Engineer: The binder covers a patch of β-sheet and neighbouring loops on a type II toxin-antitoxin RelE family toxin from Burkholderiaceae.

The target is: MKTCELKFHPVAKNEWYELDAEVRRQMKKKLGERLKNPHVKSARLRDMPGCFYKIKLKTVGYRLVYEVVGEDAEIVVWAIGKRERNQAYLSAKRRTDSVG

The starting minibinder, 92 residues long, is: QKKSKKEIFRELFLRNFRKRLLEEFSGGDFMKKYSKAKKKEKEEIEEEFGERIFRDIERDMEREYGGDLEDLRRYLRRRKRSIRRFLRDLFD

Predicted complex (target, then binder):
């Protein structure tokens, strides 16, 4: 099985190393899966003429955007950022964890 | 190999979109502003950045393309909404 080569734009590389270790671990796992199968239809950023995809870590509110280039030879990571909408999700999760 | 006009526009658009996306994200301003915004402000930021990104791409492509600008502008009319949707999908 062939996997894509992974590259980071400089901004995304800085963002990667600024991630908390647990967030980076989760993102690395998902990114590893995408390197083996980069075209995930449900994650496609639609209506754009390029092959852009997102990875979402919903529990921590982070996301990563990548592009597949070179006839599926490479994944290029464009951006990694926090989604500030996770406060409502985190509050709900804490309630369920407290009960359990 | 000879490329169709549509393929030329697609490649030119993608190159300029990538350039502009990198510039918008490398300064951190878009991501920082969006991450701090309330729900209503997010829509305004998506529209503001989408419009700015589109205008910058339009200007750059018109400068780079040596052919009939009416054909290019026709292609670009559909891309403005695509950029706005891309930004929204990025943060959903």
């Amino acid at each position: 099985m062939k996997t894509c080569e992974l590259k980071f734009h400089p901004v995304a590389k800085n963002e990667w190393y600024e991630l908390d270790a647990e967030v980076r671990r989760q993102m690395k796992k998902k990114l590893g899966e995408r390197l083996k199968n980069p075209h995930v239809k449900s994650a496609r950023l639609r209506d754009m003429p390029g092959c852009f995809y997102k990875i979402k870590l919903k529990t921590v509110g982070y996301r990563l955007v990548y592009e597949v280039v070179g006839e599926d030879a490479e994944i290029v990571v464009w951006a990694i950022g926090k989604r500030e909408r996770n406060q409502a999700y985190l509050s709900a999760k804490r309630r369920t964890d407290s009960v359990g | 190999q000879k490329k169709s006009k549509k393929e030329i526009f697609r490649e030119l658009f993608l190159r300029n979109f990538r350039k502009r996306l990198l510039e918008e994200f490398s300064g951190g301003d878009f991501m920082k502003k969006y991450s701090k915004a309330k729900k209503k402000e997010k829509e305004e930021i998506e529209e503001e950045f989408g419009e700015r990104i589109f205008r910058d791409i339009e200007r750059d492509m018109e400068r780079e393309y040596g052919g009939d600008l009416e054909d290019l502008r026709r292609y670009l009319r559909r891309r403005k909404r695509s950029i706005r949707r891309f930004l929204r999908d990025l943060f959903d």

How do they meet?

Analyst: Binder helices 1 and 4 cover the target's hydrophobic M48, P49, F52, V65 and W78, with polar contacts to its D47, R63 and E67. All structures and outcomes here are computed predictions about the interface, not measurements.

Engineer: What does the first step, F17->V with I83->F, do?

Analyst: Predicted binding is weaker. Binder F17 rests on target M48 and F52, while I83 only grazes M48. The variant has no reliable pose, but valine may be too short to fill that space.

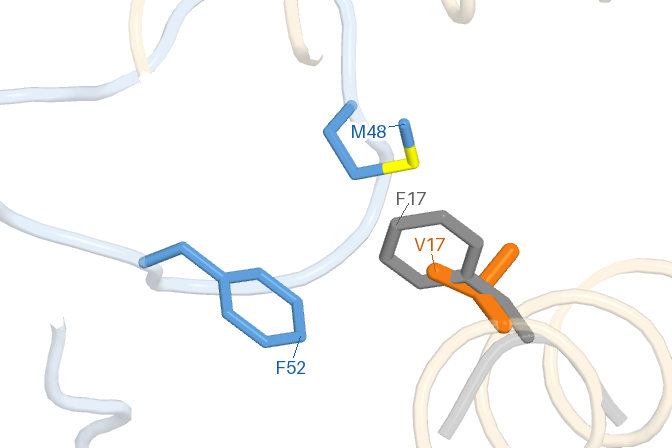
F17->V on the earlier pose near M48 and F52, with the old side chain gray, the new orange and target residues blue. The close-ups each come from a single predicted structure, whose polar contacts are dashed; the text follows the consensus of the predictions, so the two can differ.

Engineer: And F17->G with L90->V?

Analyst: That comes out behind the start in the prediction. Its placement is uncertain. Glycine removes the ring, and valine shortens helix 4's contact with target V65, so lost packing is plausible.

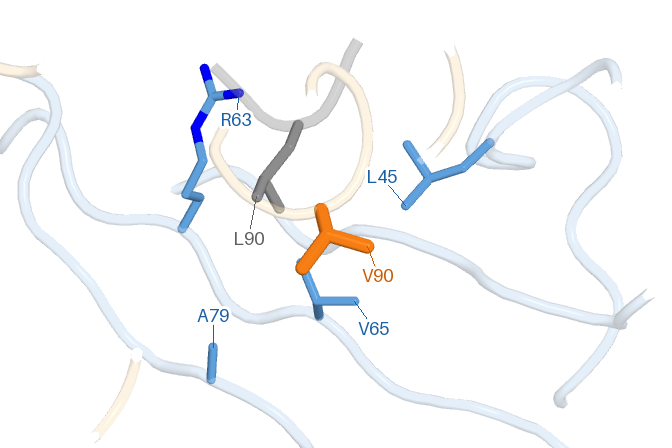
L90->V on the earlier pose, near target R63 and V65.

Engineer: What about R18->I with D89->N?

Analyst: Predicted affinity decreases. Binder R18 lies against target W78 and forms a salt bridge with E67, which isoleucine cannot do. D89 bonds to target R63 through backbone. No dependable pose shows which change matters.

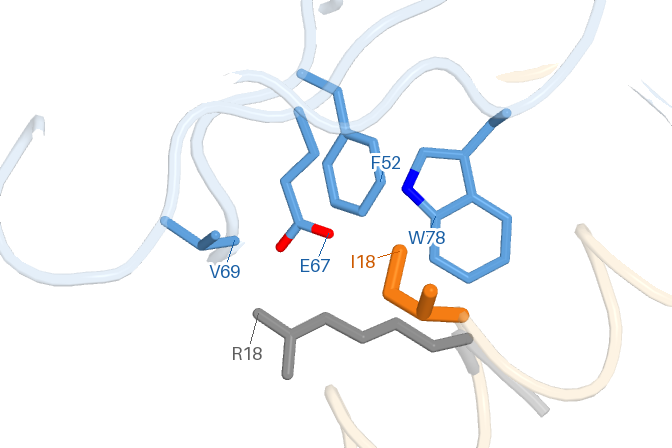
R18->I on the earlier pose, near target E67 and W78.

Engineer: K42->E with L90->Q?

Analyst: The predicted effect is negative, and the pose unresolved. Binder K42, in helix 3, has no steady contact here, so a polar glutamine beside target V65 may be the problem.

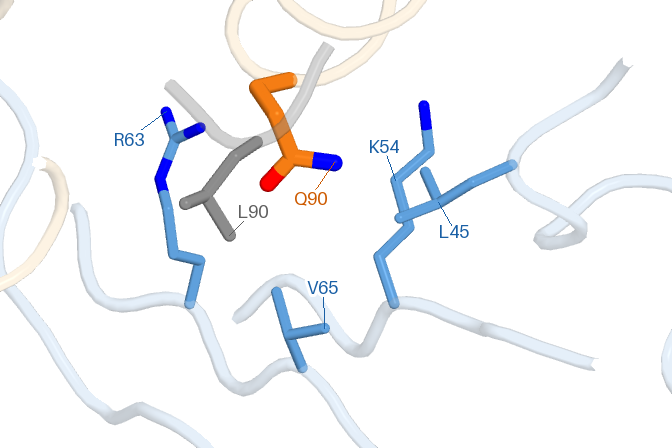
L90->Q near target L45, R63 and V65.

Engineer: How do L14->M and R18->Y fare?

Analyst: They come out behind in the prediction. Binder L14 covers target P49 and G50. The new contacts are uncertain, though tyrosine lacks the charge that pairs with target E67.

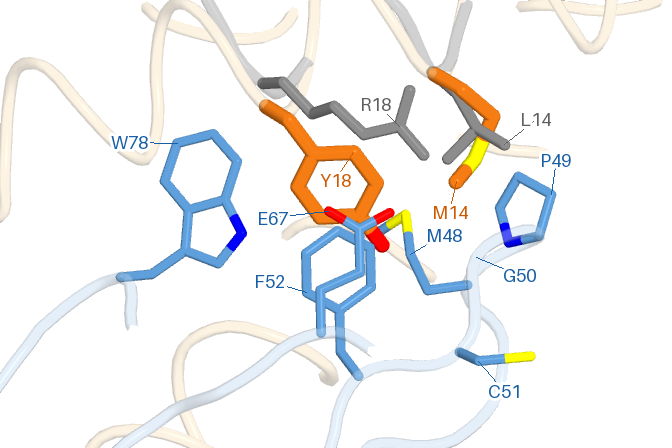
R18->Y and L14->M on the earlier pose, near target P49, E67 and W78.

Engineer: Suppose R18->I comes with L90->M?

Analyst: Binding is predicted to be weaker, so the start remains the best design so far. There is no trustworthy pose. Methionine stays hydrophobic, but isoleucine again forfeits the salt bridge, a possible cause.

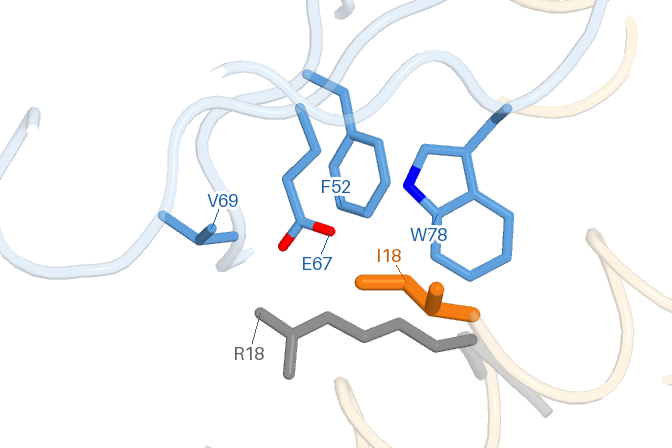
R18->I on the earlier pose, beside target F52, E67 and W78.

Engineer: And L90->Y with F91->L?

Analyst: Predicted affinity increases greatly, and both changes carry forward. Binder Y90 keeps the contact with target V65 and takes over packing against R63 from position 91. Both positions retain their backbone hydrogen bonds to R63. A flat ring may suit that arginine's long side chain, though neither change is tested alone.

The pose also shifts: binder L14 leaves target G50, L14 and L21 reach target F52, and L22 meets target W78.

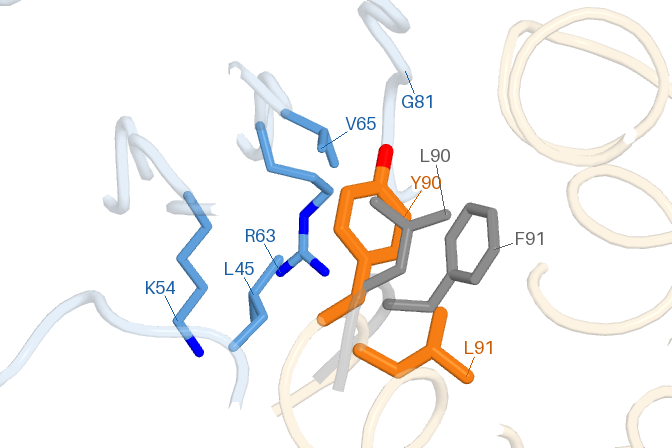
L90->Y and F91->L near target R63 and V65.

Engineer: From there, L22->K with D92->S?

Analyst: Predicted binding is much weaker. Binder L22 sits against target H9 and W78, and the terminal D92 has a backbone bond to target K56. The variant cannot be placed reliably; lysine's charge may be unwelcome between those rings.

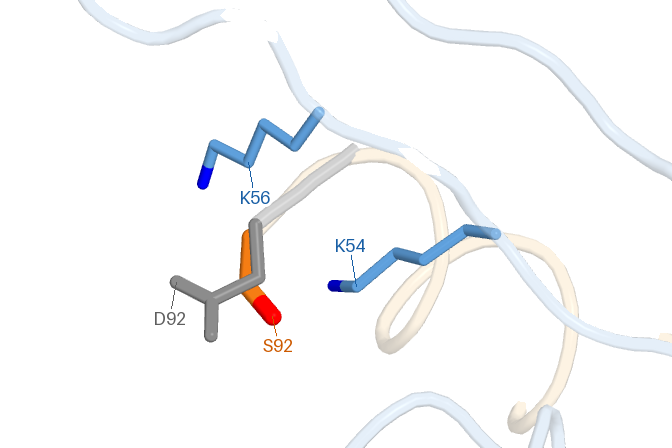
D92->S on the earlier pose, near target K54 and K56.

Engineer: L21->Y with L91->Q?

Analyst: The predicted effect is strongly negative. Binder L21 nestles against target F52 and W78, where tyrosine may be too bulky. L91 contributes a backbone bond that glutamine could also make, but without a settled pose this is inference.

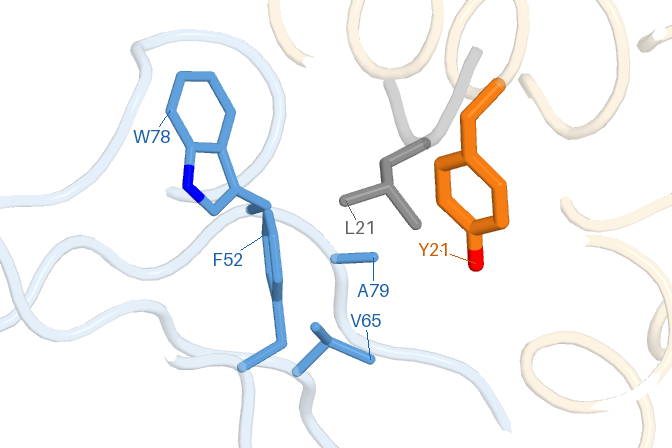
L21->Y on the earlier pose, near target F52 and W78.

Engineer: What happens with R10->Y and F13->M?

Analyst: Predicted affinity decreases sharply. Both original helix 1 residues touch target P49, and F13 also covers target M48. Losing a ring against proline could matter, although no clear pose confirms it.

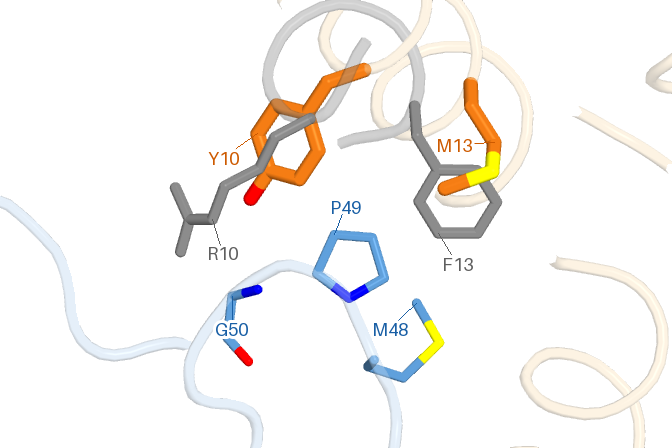
R10->Y and F13->M near target M48, P49 and G50.

Engineer: And L22->A with D92->R?

Analyst: This step comes out far ahead in the prediction and becomes the best design so far. Binder A22 keeps target H9 but releases W78. R92 retains the backbone bond to target K56 and adds one to R83. Elsewhere, binder D89 gains a backbone bond to target K56 and Y90 reaches target L64, while S26 loses its hydrogen bond to target E15.

The smaller alanine may let the binder settle better. Since R92's bonds involve backbone, they do not establish a role for its charge.

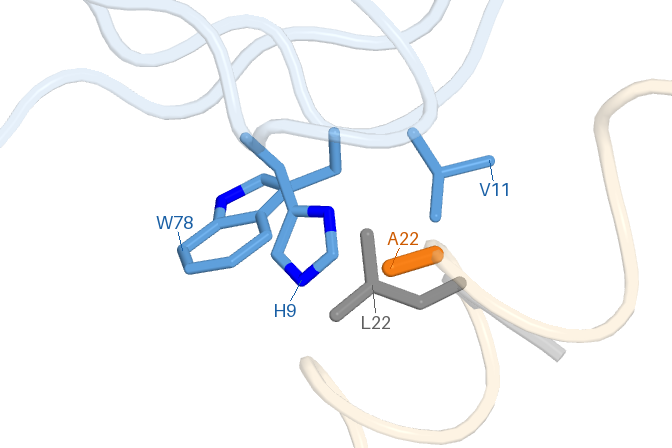
L22->A near target H9, V11 and W78.

Engineer: What about A22->F with F25->I?

Analyst: Predicted binding is far weaker. Binder F22 leaves target H9 for F52, V65, W78 and A79, while binder L21 loses F52 and W78, and S26 loses target E15. Position 25, previously just brushing the target, has no steady contact. The new ring seems to displace a useful neighbour.

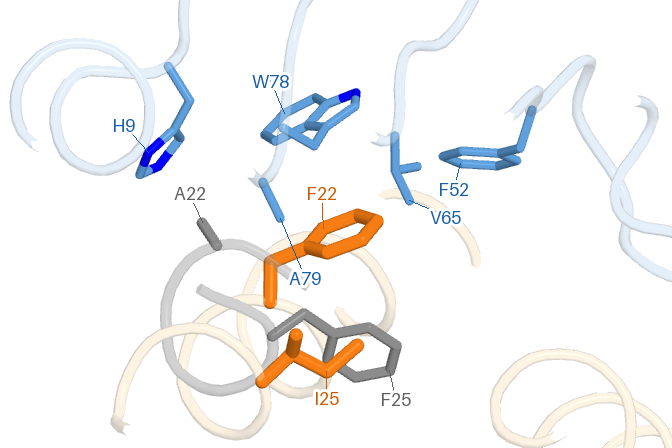
A22->F and F25->I near target H9, F52 and W78.

Engineer: R18->K with L91->Y?

Analyst: The pair falls far behind in the prediction. Binder K18 keeps target E67 and W78 and adds F52, and Y91 adds packing against target R63. Those local contacts don't explain the result. Distant losses might: binder S26 lets go of target E15 and I80, and D89 of target K56.

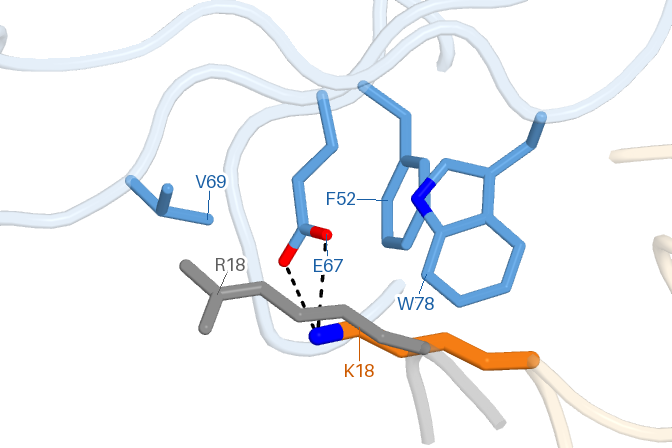
R18->K near target F52, E67 and W78.

Engineer: How about S26->N with I83->A?

Analyst: There is a large decrease in predicted affinity. Binder S26, in a loop, touches target E15 and hydrogen-bonds to the backbone of I80. Asparagine may not fit there, or trimming I83, which hardly reaches the target, may loosen the binder's fold. The new pose is uncertain.

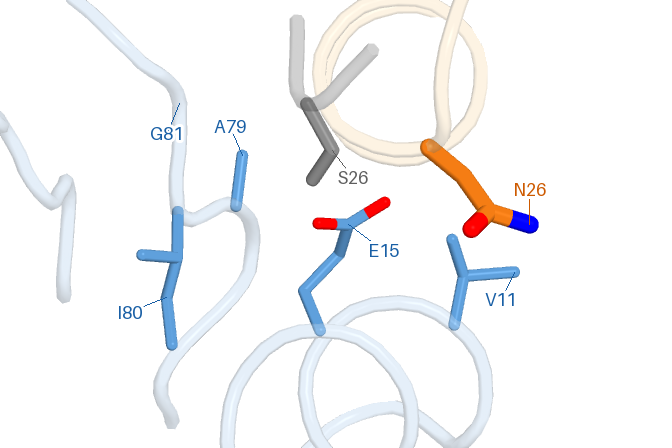
S26->N on the earlier pose, near target E15 and I80.

Engineer: L14->F with R85->N?

Analyst: The predicted effect is heavily negative, with no firm placement. Phenylalanine may crowd binder L14's spot on target P49 and F52, and neutral asparagine cannot reproduce R85's salt bridge to target D47.

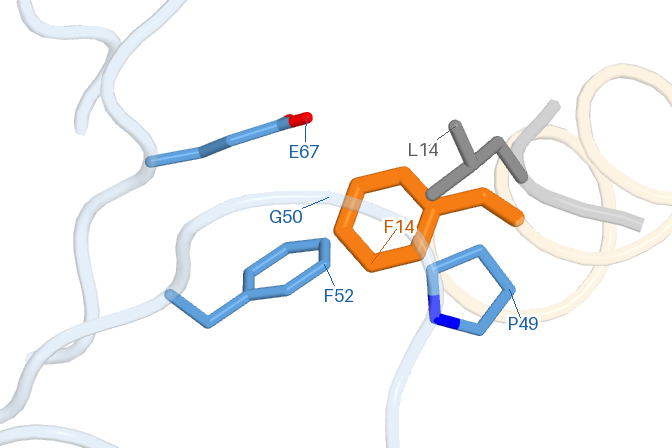
L14->F on the earlier pose, near target P49 and F52.

Engineer: And F17->Y with Y90->W?

Analyst: Predicted binding is much weaker. Binder W90 trades target L45 for A79, I80 and G81. Meanwhile, binder Y17 loses target M48, F86 loses both M48 and F52, and D89 loses its backbone bond to target K54. The wider reach apparently comes at the expense of central packing, though either change could be responsible.

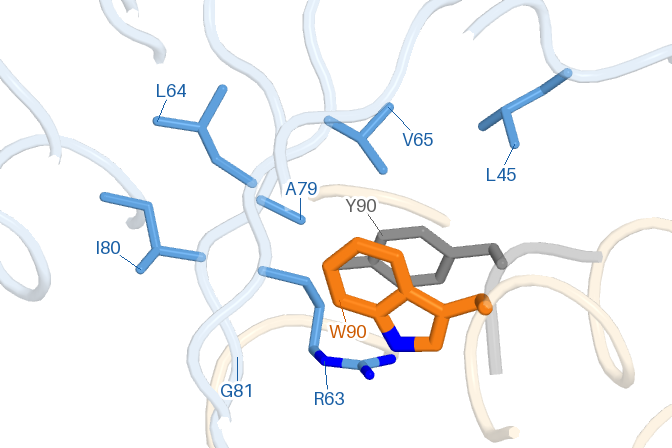
Y90->W near target L45, R63, V65 and I80.

Engineer: Which design is best overall?

Analyst: The one carrying L22->A, L90->Y, F91->L and D92->R, far ahead of the start in the prediction: QKKSKKEIFRELFLRNFRKRLAEEFSGGDFMKKYSKAKKKEKEEIEEEFGERIFRDIERDMEREYGGDLEDLRRYLRRRKRSIRRFLRDYLR

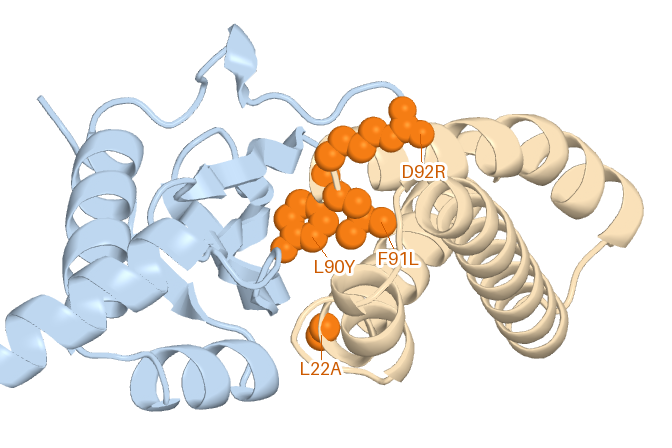
The final complex, with the target pale blue, the binder pale orange and side chains that differ from the start as orange spheres.

Engineer: So what does this target want from a binder?

Analyst: The predictions favor a hydrophobic centre, with binder F13, L14, F17, L21 and F86 covering target M48, P49, F52 and W78. Around it, they favor arginines at binder 18 and 85 facing target E67 and D47, and small residues at 22 and 26. At the binder's tail, they favor tyrosine at 90 over target R63 and V65, followed by leucine and arginine, with backbone bonds running from 89 to 92.

Because changes come in pairs, individual preferences remain inferences. The predictions argue against shrinking binder F17, removing those two salt bridges, putting polar groups on the hydrophobic patch, or adding bulk that displaces a neighbour's contacts.